This guide studies a nanobody against a thioredoxin-like fold domain-containing protein from Bacteroidaceae. Everything below, poses and outcomes alike, is computed rather than measured: plausible, but untested.

Target sequence: MIKNVKWFFVVLVFSSLISFSSTKKSVPTEKLALGDKAPELVLCNEMQPLNLQDASGNYTLLSFWASYDASSRAQNAALSHLLKNQDQVKMISISFDRYRSVFNAAVRQDQIDTASCHLEMEGENSKIFKSYGLESGFRNFLLNSEGVIVAKNVTASELASYLN

Starting nanobody: QVQLQESGGGLVQAGGSLRLSCAASGSISSFSEVGWYRQAPGKQREFVAISNSRGTNYAGSVKGRFTISRDNAKNTVYLQMNSLEPEDTAVYYCNVGTGFKSYWGQGTQVTVSA

Predicted starting complex, target first:
Amino acid sequence: MIKNVKWFFVVLVFSSLISFSSTKKSVPTEKLALGDKAPELVLCNEMQPLNLQDASGNYTLLSFWASYDASSRAQNAALSHLLKNQDQVKMISISFDRYRSVFNAAVRQDQIDTASCHLEMEGENSKIFKSYGLESGFRNFLLNSEGVIVAKNVTASELASYLN
Amino acid sequence: QVQLQESGGGLVQAGGSLRLSCAASGSISSFSEVGWYRQAPGKQREFVAISNSRGTNYAGSVKGRFTISRDNAKNTVYLQMNSLEPEDTAVYYCNVGTGFKSYWGQGTQVTVSA
């Protein structure tokens, strides 16, 4: 019957009846590789997931950042400016700042289009932060039209070389 | 504007091998993503394999048995499928991402009999 024996998972289940609180979250981080489907993206006060697919076949750049993290903030701004005047790559930008006033100030200072920029006010405690493995650092993901990860940590100069 | 056509599917006994081909009408650049997906009856399309300049990866269920490759001179993508099992039965779709746009083939049927 069992032909797809991924017995490591079975062993984890068998380790004991007592270990029901052993829900460790390391797996999603290790599973976000080339070819993985991007995890569902639902902001803490929203009922509807953001759409990570594109019916026209276009790609999506998914950028995670916070105003307190200089590197991810700089990359988010550079990517936002690169992508604002083209229609080949849709941008979705998620900030993990804990206060809306801080987020708003950063968005204004960096001159980012507010339509594509979202705030996750639960910050590093959010489901999004955990499911995208961001405890090891903020990063971005390039998704194909099916929401499948085709690249991680792309730079603005790298994308610019392939835009029309 | 890239058209893809898969071939090489068919009926094969469990344990057997097939090689799928995907001919592209337009140029496949070295940066292009090439991939294979499959859809069994009543199920959602699932990832099988992908390759681009950043690497190659496979679904866990096919790793070690399937190999994706490409021949850019022939504008052709391949999927070598070894040690086939009945659960590999599906329509297999070629996928190419170039110019930040995804293109899909029409699919080729693979049927693995016990």

Residues are numbered sequentially along each chain shown, not by an antibody scheme. In the starting pose, F100 in CDR3 sits among the target's Y59, Q88, V89, L142, L159, Y162 and L163, a largely greasy pocket formed by strands and a helix. Beside it, G99 makes a backbone H-bond to the target's Q88, while K101 and S102 meet the loop at S56 and G57. CDR2 covers the target's L34 through I50, N52 and N57, and R54 forms a salt bridge with the target's E158. In CDR1, E33 H-bonds to the target's Y59. The framework helps at the edge, through Y37, F47 and W104.

"The parent sequence" means the best design so far. Edits join it only where the answer says so.

## N57D + S102H

Q: The binder's N57 uses its side chain to H-bond to the backbone of the target's L34, and also packs there. S102 shares a backbone-backbone H-bond with G57 and H-bonds to S145. In terms of predicted binding, is the N57D + S102H variant an improvement or a regression over the parent sequence?

A: A regression, and a large one by prediction. The parent is unchanged. The model finds no reliable placement for either new side chain, so there are no new contacts to read. One possible reason is that D57 brings a negative charge where a neutral amide had fitted, but the pair doesn't show which edit matters.

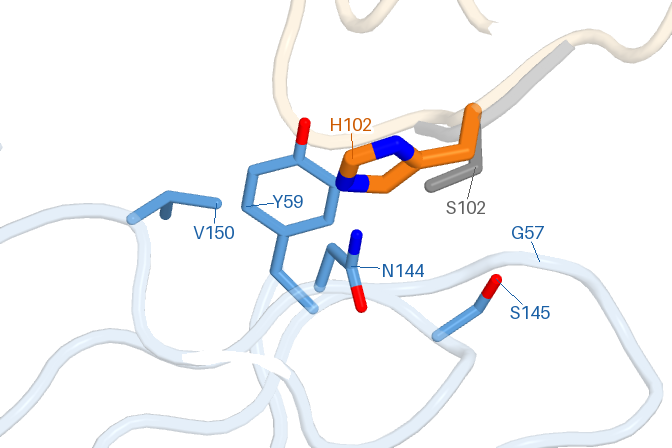
Close-up of S102H laid onto the earlier design's pose, with the old side chain in gray, the new one in orange and target residues G57, Y59, N144, S145 and V150 in blue. Dashes in these pictures mark polar contacts in a single prediction; the text goes by what most predictions agree on, which may be fewer bonds.

## F31W

Q: F31, in CDR1, has no steady contact with the target. Could you kindly advise me whether F31W is predicted to weaken or strengthen the grip of this binder on the target?

A: Neither; the predicted grip is essentially unchanged, and F31 stays in the parent. W31 now packs on the target's Y162, but the binder's Y37 stops packing on V148. The larger aromatic ring probably gains about as much as is lost elsewhere.

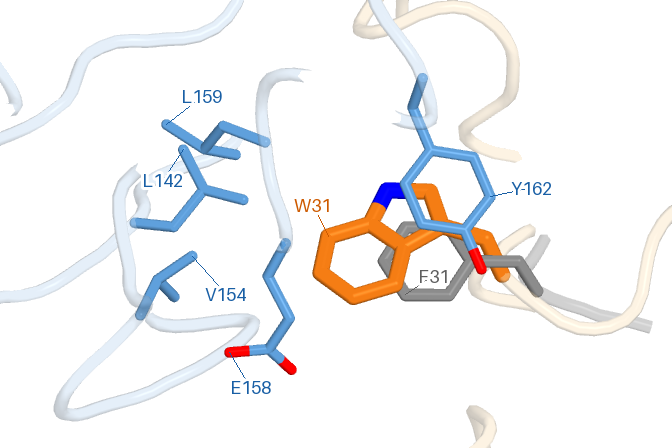
Close-up of F31W with target residues L142, V154, E158, L159 and Y162.

## N57L + K101R

Q: N57 holds the backbone of the target's L34, as before. K101's side chain H-bonds to the backbone of S56 and packs on G57. With N57L + K101R, is predicted binding to the target tightened or loosened?

A: Loosened, by the look of it, and by a wide predicted margin. Neither edit is kept. The model can't settle where L57 or R101 goes. Leucine can't form the H-bond that N57 makes, which may be the reason, though K101R changes at the same time.

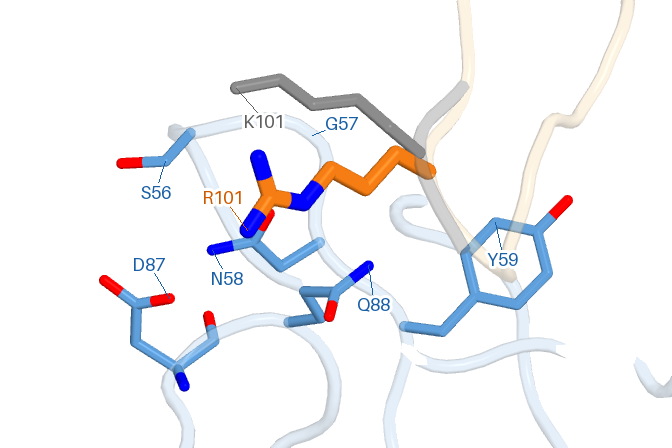
Close-up of K101R laid onto the earlier design's pose, with target residues S56, G57, N58, Y59, D87 and Q88.

## F31Y + N95R

Q: F31 still has no steady partner on the target, and N95, at the start of CDR3, only grazes N144. Is the F31Y + N95R variant a predicted improvement or a regression over the parent sequence?

A: A regression, again predicted to be large, so the parent stands. No trustworthy pose emerges for either residue. Arginine is much bulkier than asparagine and carries a charge, so crowding at position 95 is a fair suspicion, but the two edits are not separated.

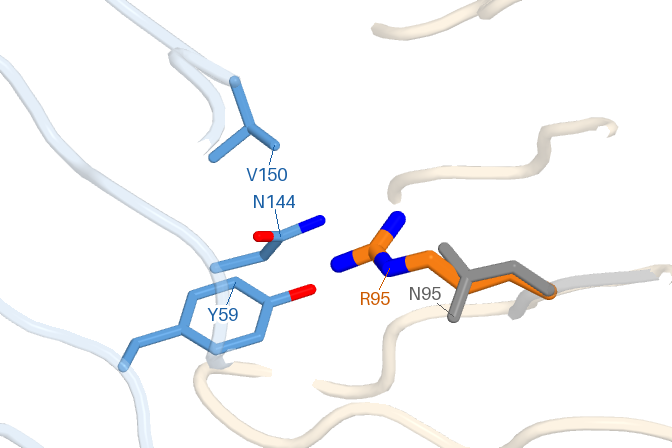
Close-up of N95R laid onto the earlier design's pose, with target residues Y59, N144 and V150.

## T56S + S102I

Q: T56, in CDR2, lies at the margin of the target's L34. S102 has its backbone pairing with G57 and its H-bond to S145. Would you expect T56S + S102I to weaken or strengthen the binder's predicted grip?

A: Weaken it, heavily, according to the prediction. Both edits are dropped. The modelled position of the new residues can't be trusted. Isoleucine is bulky and greasy and can't replace the serine's side-chain H-bonding, a likely handicap beside S145, though T56S may also contribute.

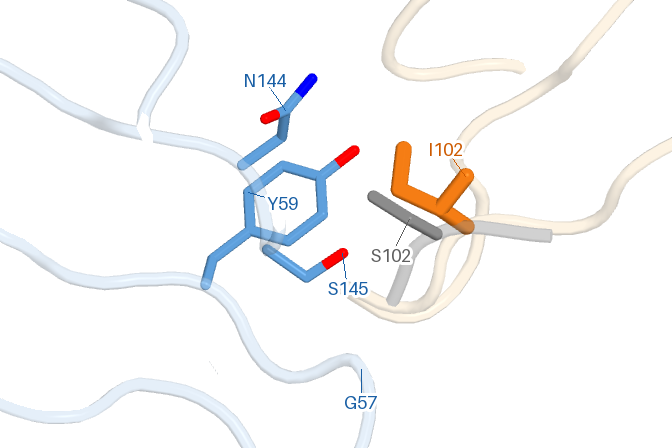
Close-up of S102I with target residues G57, Y59, N144 and S145.

## F100Y

Q: F100 fills the pocket lined by Y59, Q88, V89, L142, L159, Y162 and L163, and its backbone pairs with that of Y59. With F100Y, does predicted binding tighten or loosen?

A: It loosens, plainly, in the prediction, and F100 stays. The binder shifts. Y100 packs only on the target's N58 and Q88, although its backbone now pairs with both Y59 and Y162. Y37 loses its H-bond to N144, and G99 its backbone H-bond to Q88. The added hydroxyl is probably unwelcome in so greasy a pocket.

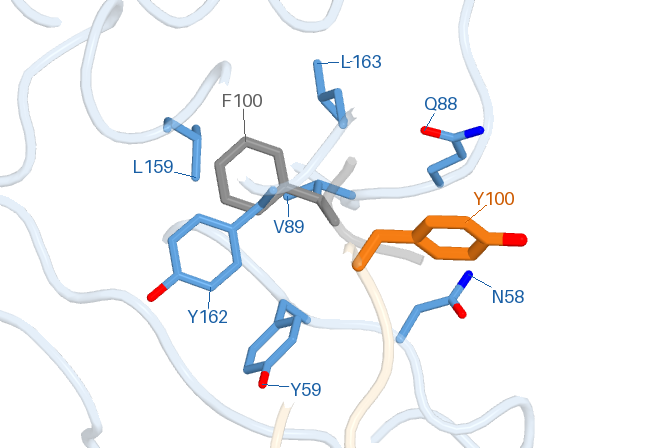
Close-up of F100Y with target residues N58, Y59, Q88, V89, L159, Y162 and L163.

## G97Q + F100V

Q: G97 just brushes the target's Y59, while F100 occupies the pocket as described. In terms of predicted binding, is the G97Q + F100V variant an improvement or a regression?

A: A regression, and the predicted drop is large. The parent is kept as it was. Neither new side chain can be placed with confidence. Valine is smaller than phenylalanine and has no ring, so it would probably leave the pocket underfilled. G97Q could share the blame.

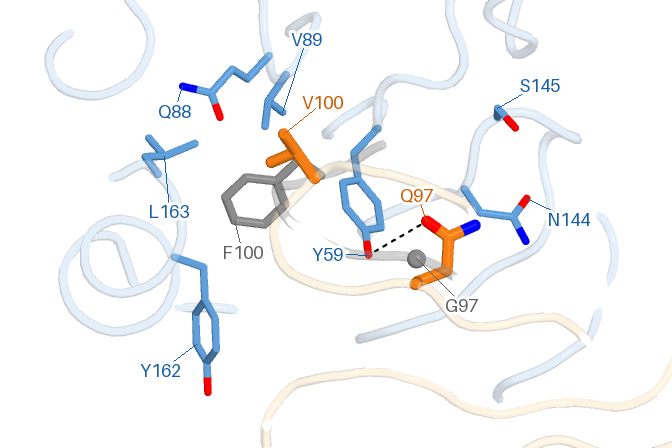
Close-up of G97Q and F100V with target residues Y59, Q88, V89, N144, S145, Y162 and L163.

## E33H + G99R

Q: E33 H-bonds to the target's Y59 and packs on Y59 and V150. G99 offers a backbone H-bond to Q88. Does E33H + G99R weaken or strengthen the predicted grip?

A: It strengthens it, by prediction, and both edits join the parent sequence. H33 keeps the H-bond to Y59 and the packing on V150, while R99 only skims Q88 and Y162. Elsewhere, S32 now packs on Y162, I50 on G35, and R54 H-bonds to the backbone of N153. Against that, Y37 loses its contacts with N144 and V148, and F100 its backbone pairing with Y59. This mixed balance doesn't explain the gain, nor does it divide the credit.

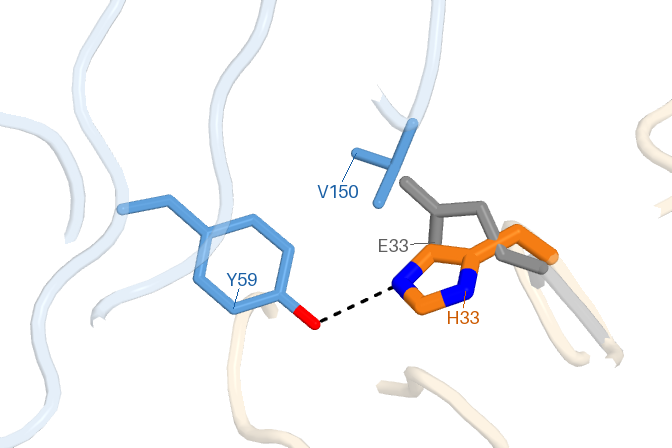
Close-up of E33H, the old binder laid onto the new pose, with target residues Y59 and V150.

## F100S + S102D

Q: F100 still fills its pocket, and S102 now H-bonds to the target's Y59. With F100S + S102D, is predicted binding tightened or loosened?

A: Loosened, by the look of it, and severely in the prediction. The parent carries on without these edits. The binder takes up a different pose, in which S100 has no steady contact and D102 merely grazes L34 and K152. Serine is too small and polar to replace a phenyl ring, which may be why the old placement is lost.

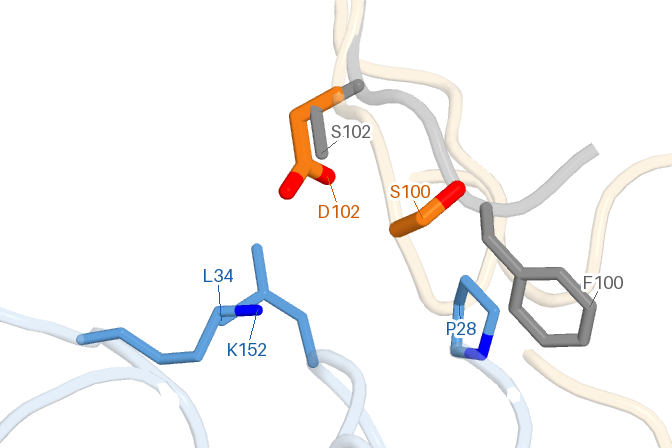
Close-up of F100S and S102D, the old binder laid onto the new pose, with target residues P28, L34 and K152.

## S102D

Q: Here one of those edits stands alone. S102 H-bonds to the target's Y59. Is the S102D variant a predicted improvement or a regression over the parent sequence?

A: Neither; it is predicted to perform on par, and S102 remains. D102 H-bonds to Y59 and N144 and packs on both. H33 now packs on Y59 but gives up its H-bond there, a trade that may cancel the gain. Since S102D alone costs nothing, the previous loss needs F100S, by itself or in combination.

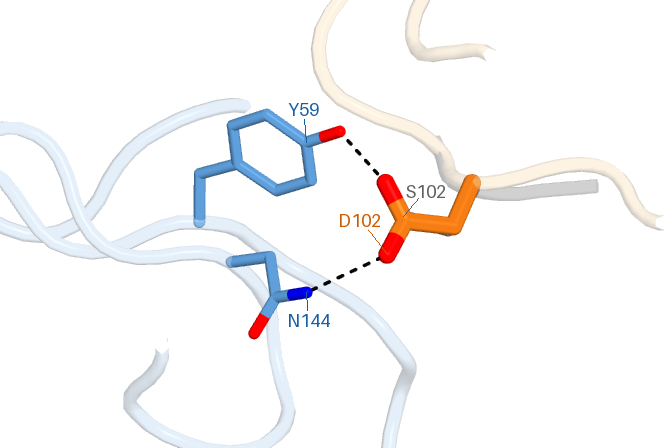
Close-up of S102D with target residues Y59 and N144.

## T98Y

Q: T98, in CDR3, has no steady contact with the target. Could you kindly advise me whether T98Y weakens or strengthens the predicted grip?

A: Strengthens it, the prediction says, and Y98 enters the parent sequence. Yet Y98 has no steady target contact either. What changes is nearby: K101 gains an H-bond to the target's N58, while I50 stops packing on G35. Those contacts don't fully explain the improvement; an indirect effect on the loop is possible.

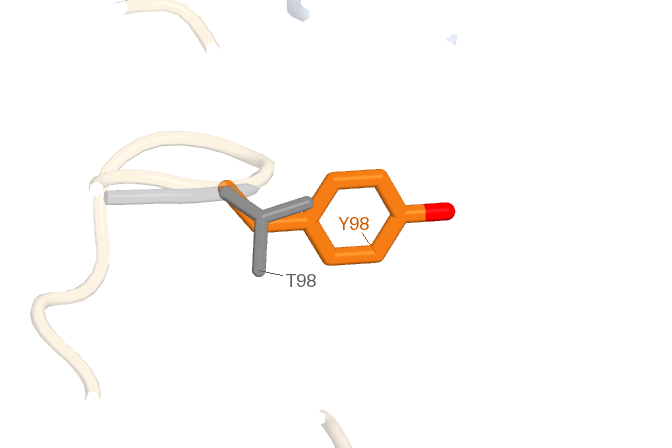
Close-up of T98Y, with no target residue close enough to be drawn.

## R99N + K101R

Q: R99 now H-bonds to the backbone of the target's N164. K101 H-bonds to the backbone of S56 and to N58, and its own backbone H-bonds to Y59. Does R99N + K101R tighten or loosen predicted binding?

A: Seemingly neither, so the parent keeps R99 and K101. N99 still reaches the backbone of N164 and adds an H-bond to Q88. R101 holds S56 and N58 and packs on G57, but loses the backbone H-bond to Y59. The polar partners are largely preserved, which fits an even result.

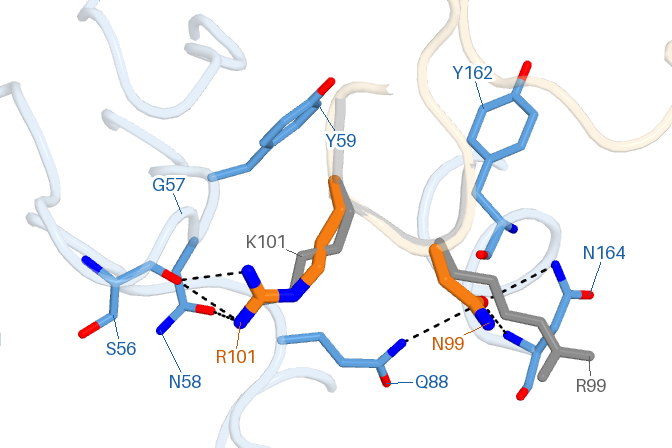
Close-up of R99N and K101R with target residues S56, G57, N58, Y59, Q88, Y162 and N164.

## R99G + S102G

Q: R99 holds the backbone of the target's N164, and S102 H-bonds to Y59. In terms of predicted binding, is removing both side chains, with R99G + S102G, an improvement or a regression?

A: Neither; the prediction puts it level with the parent, which is retained. G99 only skims Q88 and Y162, and G102 only skims Y59. Losing two polar contacts without a predicted penalty suggests that they add little in this parent.

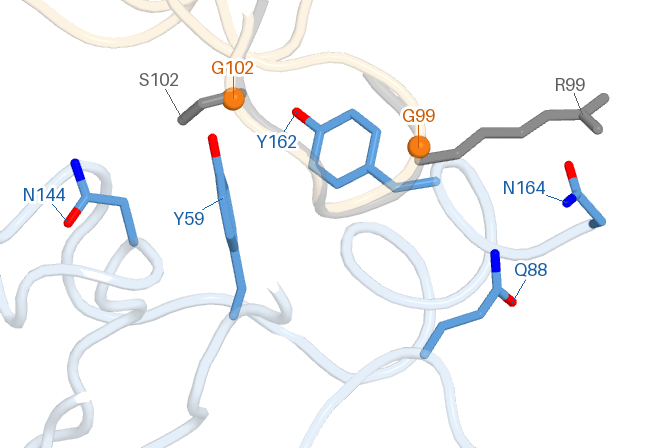
Close-up of R99G and S102G with target residues Y59, Q88, N144, Y162 and N164.

## S53R + G97P

Q: S53, in CDR2, grazes the target's Y162, and G97 grazes Y59. Is S53R + G97P predicted to weaken or strengthen the grip?

A: Weaken it, plainly, and neither edit is adopted. This happens despite new contacts: R53 H-bonds to S161 and packs on S161 and Y162, and P97 packs on Y59 and L163. The pose shifts, and F100 stops packing on Y59, L142 and L159. Losing part of that greasy contact probably outweighs the gains at the rim.

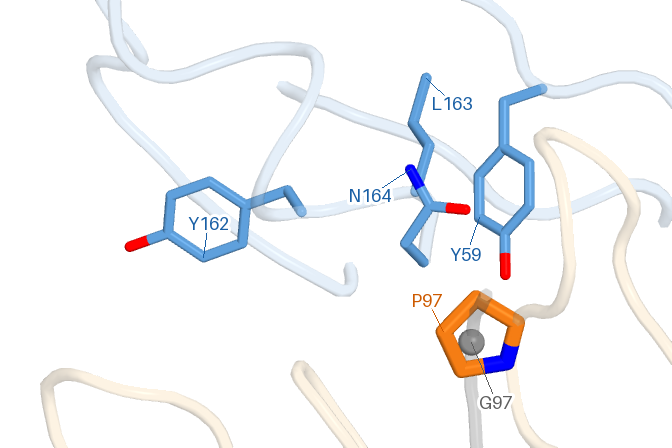
Close-up of G97P with target residues Y59, Y162, L163 and N164.

## G55D + S102H

Q: G55, in CDR2, lightly touches the target's L34, and S102 H-bonds to Y59. S102H appeared earlier beside N57D; now it comes with G55D. Is predicted binding tightened or loosened?

A: Tightened, by the look of the prediction, and both edits are carried forward. D55 packs on L34. H102 packs on Y59, N144 and E146 and H-bonds to S145. R54 loses its H-bond to the backbone of N153, and F100 its packing on L142. Histidine is larger than serine, aromatic and still polar, which may suit this mixed surface, but the share owed to G55D is unknown.

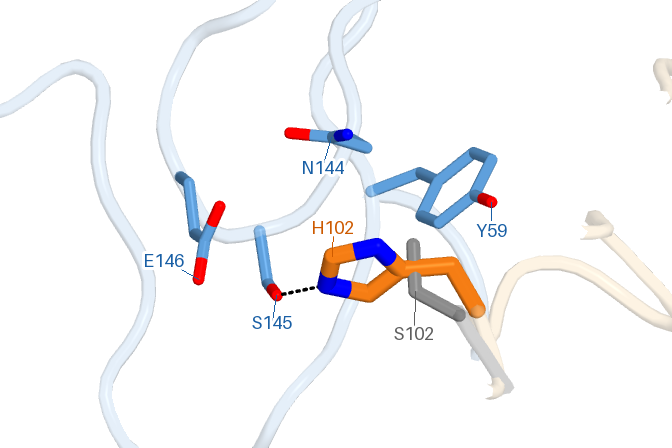
Close-up of S102H, the old binder laid onto the new pose, with target residues Y59, N144, S145 and E146.

## K101R

Q: K101 H-bonds to the backbone of S56 and to N58, packs on G57, and makes a backbone H-bond to Y59. Taken alone, is K101R a predicted improvement or a regression over the parent sequence?

A: Neither; it is predicted to perform on par, and lysine stays. R101 reproduces every one of those contacts. Both side chains are long and positively charged, so the swap is probably conservative here.

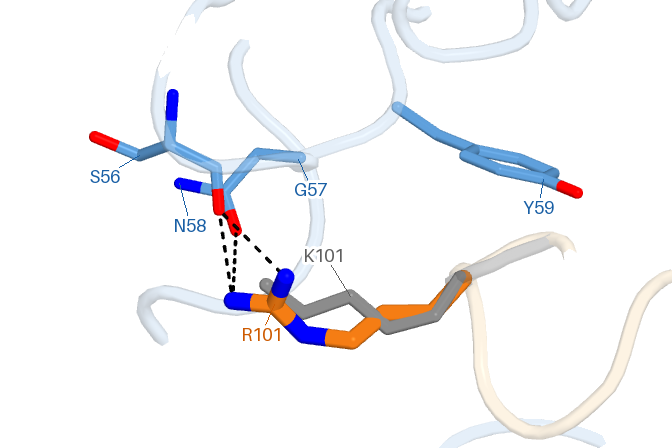
Close-up of K101R with target residues S56, G57, N58 and Y59.

## F100Y + H102S

Q: F100 packs on Y59, Q88, V89, L159, Y162 and L163. H102 packs on Y59, N144 and E146 and H-bonds to S145. Does F100Y + H102S weaken or strengthen the predicted grip?

A: It weakens it, plainly, in the prediction, and the parent holds. Y100 packs only on Q88 and L163, though its backbone pairs with Y59. S102 just grazes G57, N144 and S145. R54 regains the backbone of N153, but K101 loses its backbone H-bond to Y59. As with F100Y alone, the polar hydroxyl probably fits the pocket poorly; losing H102 may add to the harm.

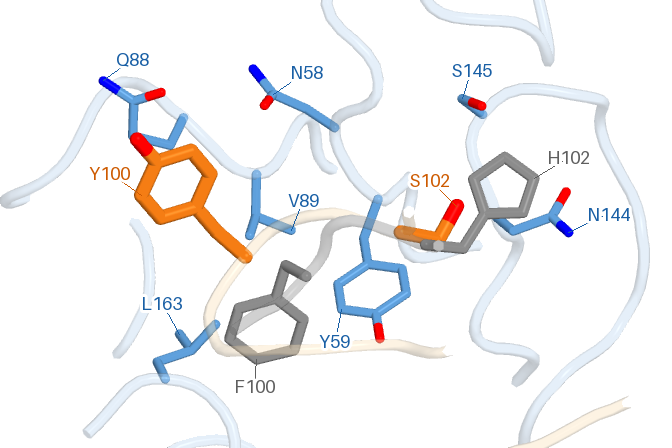
Close-up of F100Y and H102S with target residues N58, Y59, Q88, V89, N144, S145 and L163.

## D55A + F100W

Q: D55 packs on the target's L34, and F100 fills the pocket. With D55A + F100W, is predicted binding tightened or loosened?

A: Loosened, by the look of it, with a large predicted loss, so D55 and F100 stay. W100 itself keeps all of F100's contacts, adds L142 and H-bonds to the backbone of Y162. But A55 barely reaches L34, K101 loses its H-bonds to S56 and N58, and H102 trades packing on E146 for S145. Tryptophan's extra bulk may disturb its neighbours, though D55A is not ruled out.

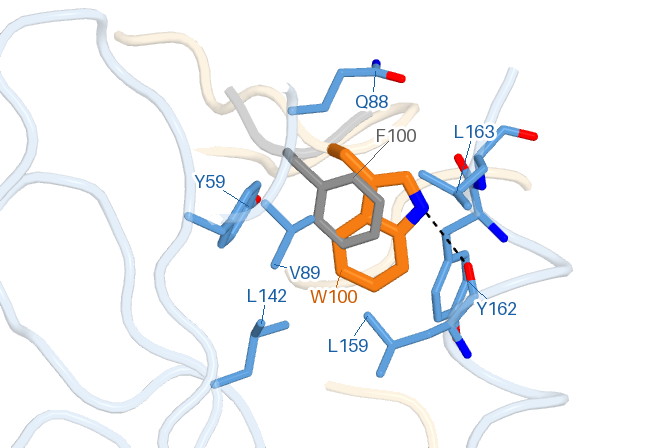
Close-up of F100W with target residues Y59, Q88, V89, L142, L159, Y162 and L163.

## What this target wants from a binder

The best design overall is the parent left by G55D + S102H. It differs from the start by E33H, G55D, T98Y, G99R and S102H, and is predicted to bind far better.

Final nanobody: QVQLQESGGGLVQAGGSLRLSCAASGSISSFSHVGWYRQAPGKQREFVAISNSRDTNYAGSVKGRFTISRDNAKNTVYLQMNSLEPEDTAVYYCNVGYRFKHYWGQGTQVTVSA

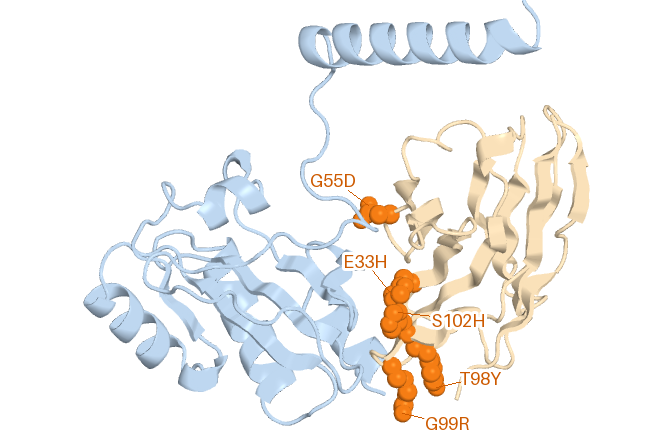
The whole final complex, target in pale blue and binder in pale orange, with the side chains that differ from the start as orange spheres.

The predictions favor phenylalanine at position 100, set in the pocket around the target's Y59, V89, L159, Y162 and L163. Tyrosine is worse there on its own, and valine, serine and tryptophan all appear in losing pairs. The site seems to want a greasy ring of that size, without a hydroxyl.

Position 57 looks best as asparagine, whose side chain holds the backbone of L34. Aspartate and leucine both fail there, though never alone. Position 101 wants a long, positive side chain near S56 and N58; lysine and arginine serve about equally in the later parent.

Position 102 is more forgiving. Aspartate is neutral, glycine is neutral alongside R99G, and histidine arrives with a gain shared with G55D. Bulky, greasy isoleucine appears only in a losing pair and is best avoided. At 33 and 99, histidine and arginine come in together, and later swaps at 99 suggest that arginine isn't essential. Tyrosine at 98 helps alone, for reasons the contacts leave unclear.

Finally, new contacts at the rim are a poor bargain if they disturb F100. Changes at 95 and 97 occur only in losing pairs, so those positions call for caution rather than a firm rule.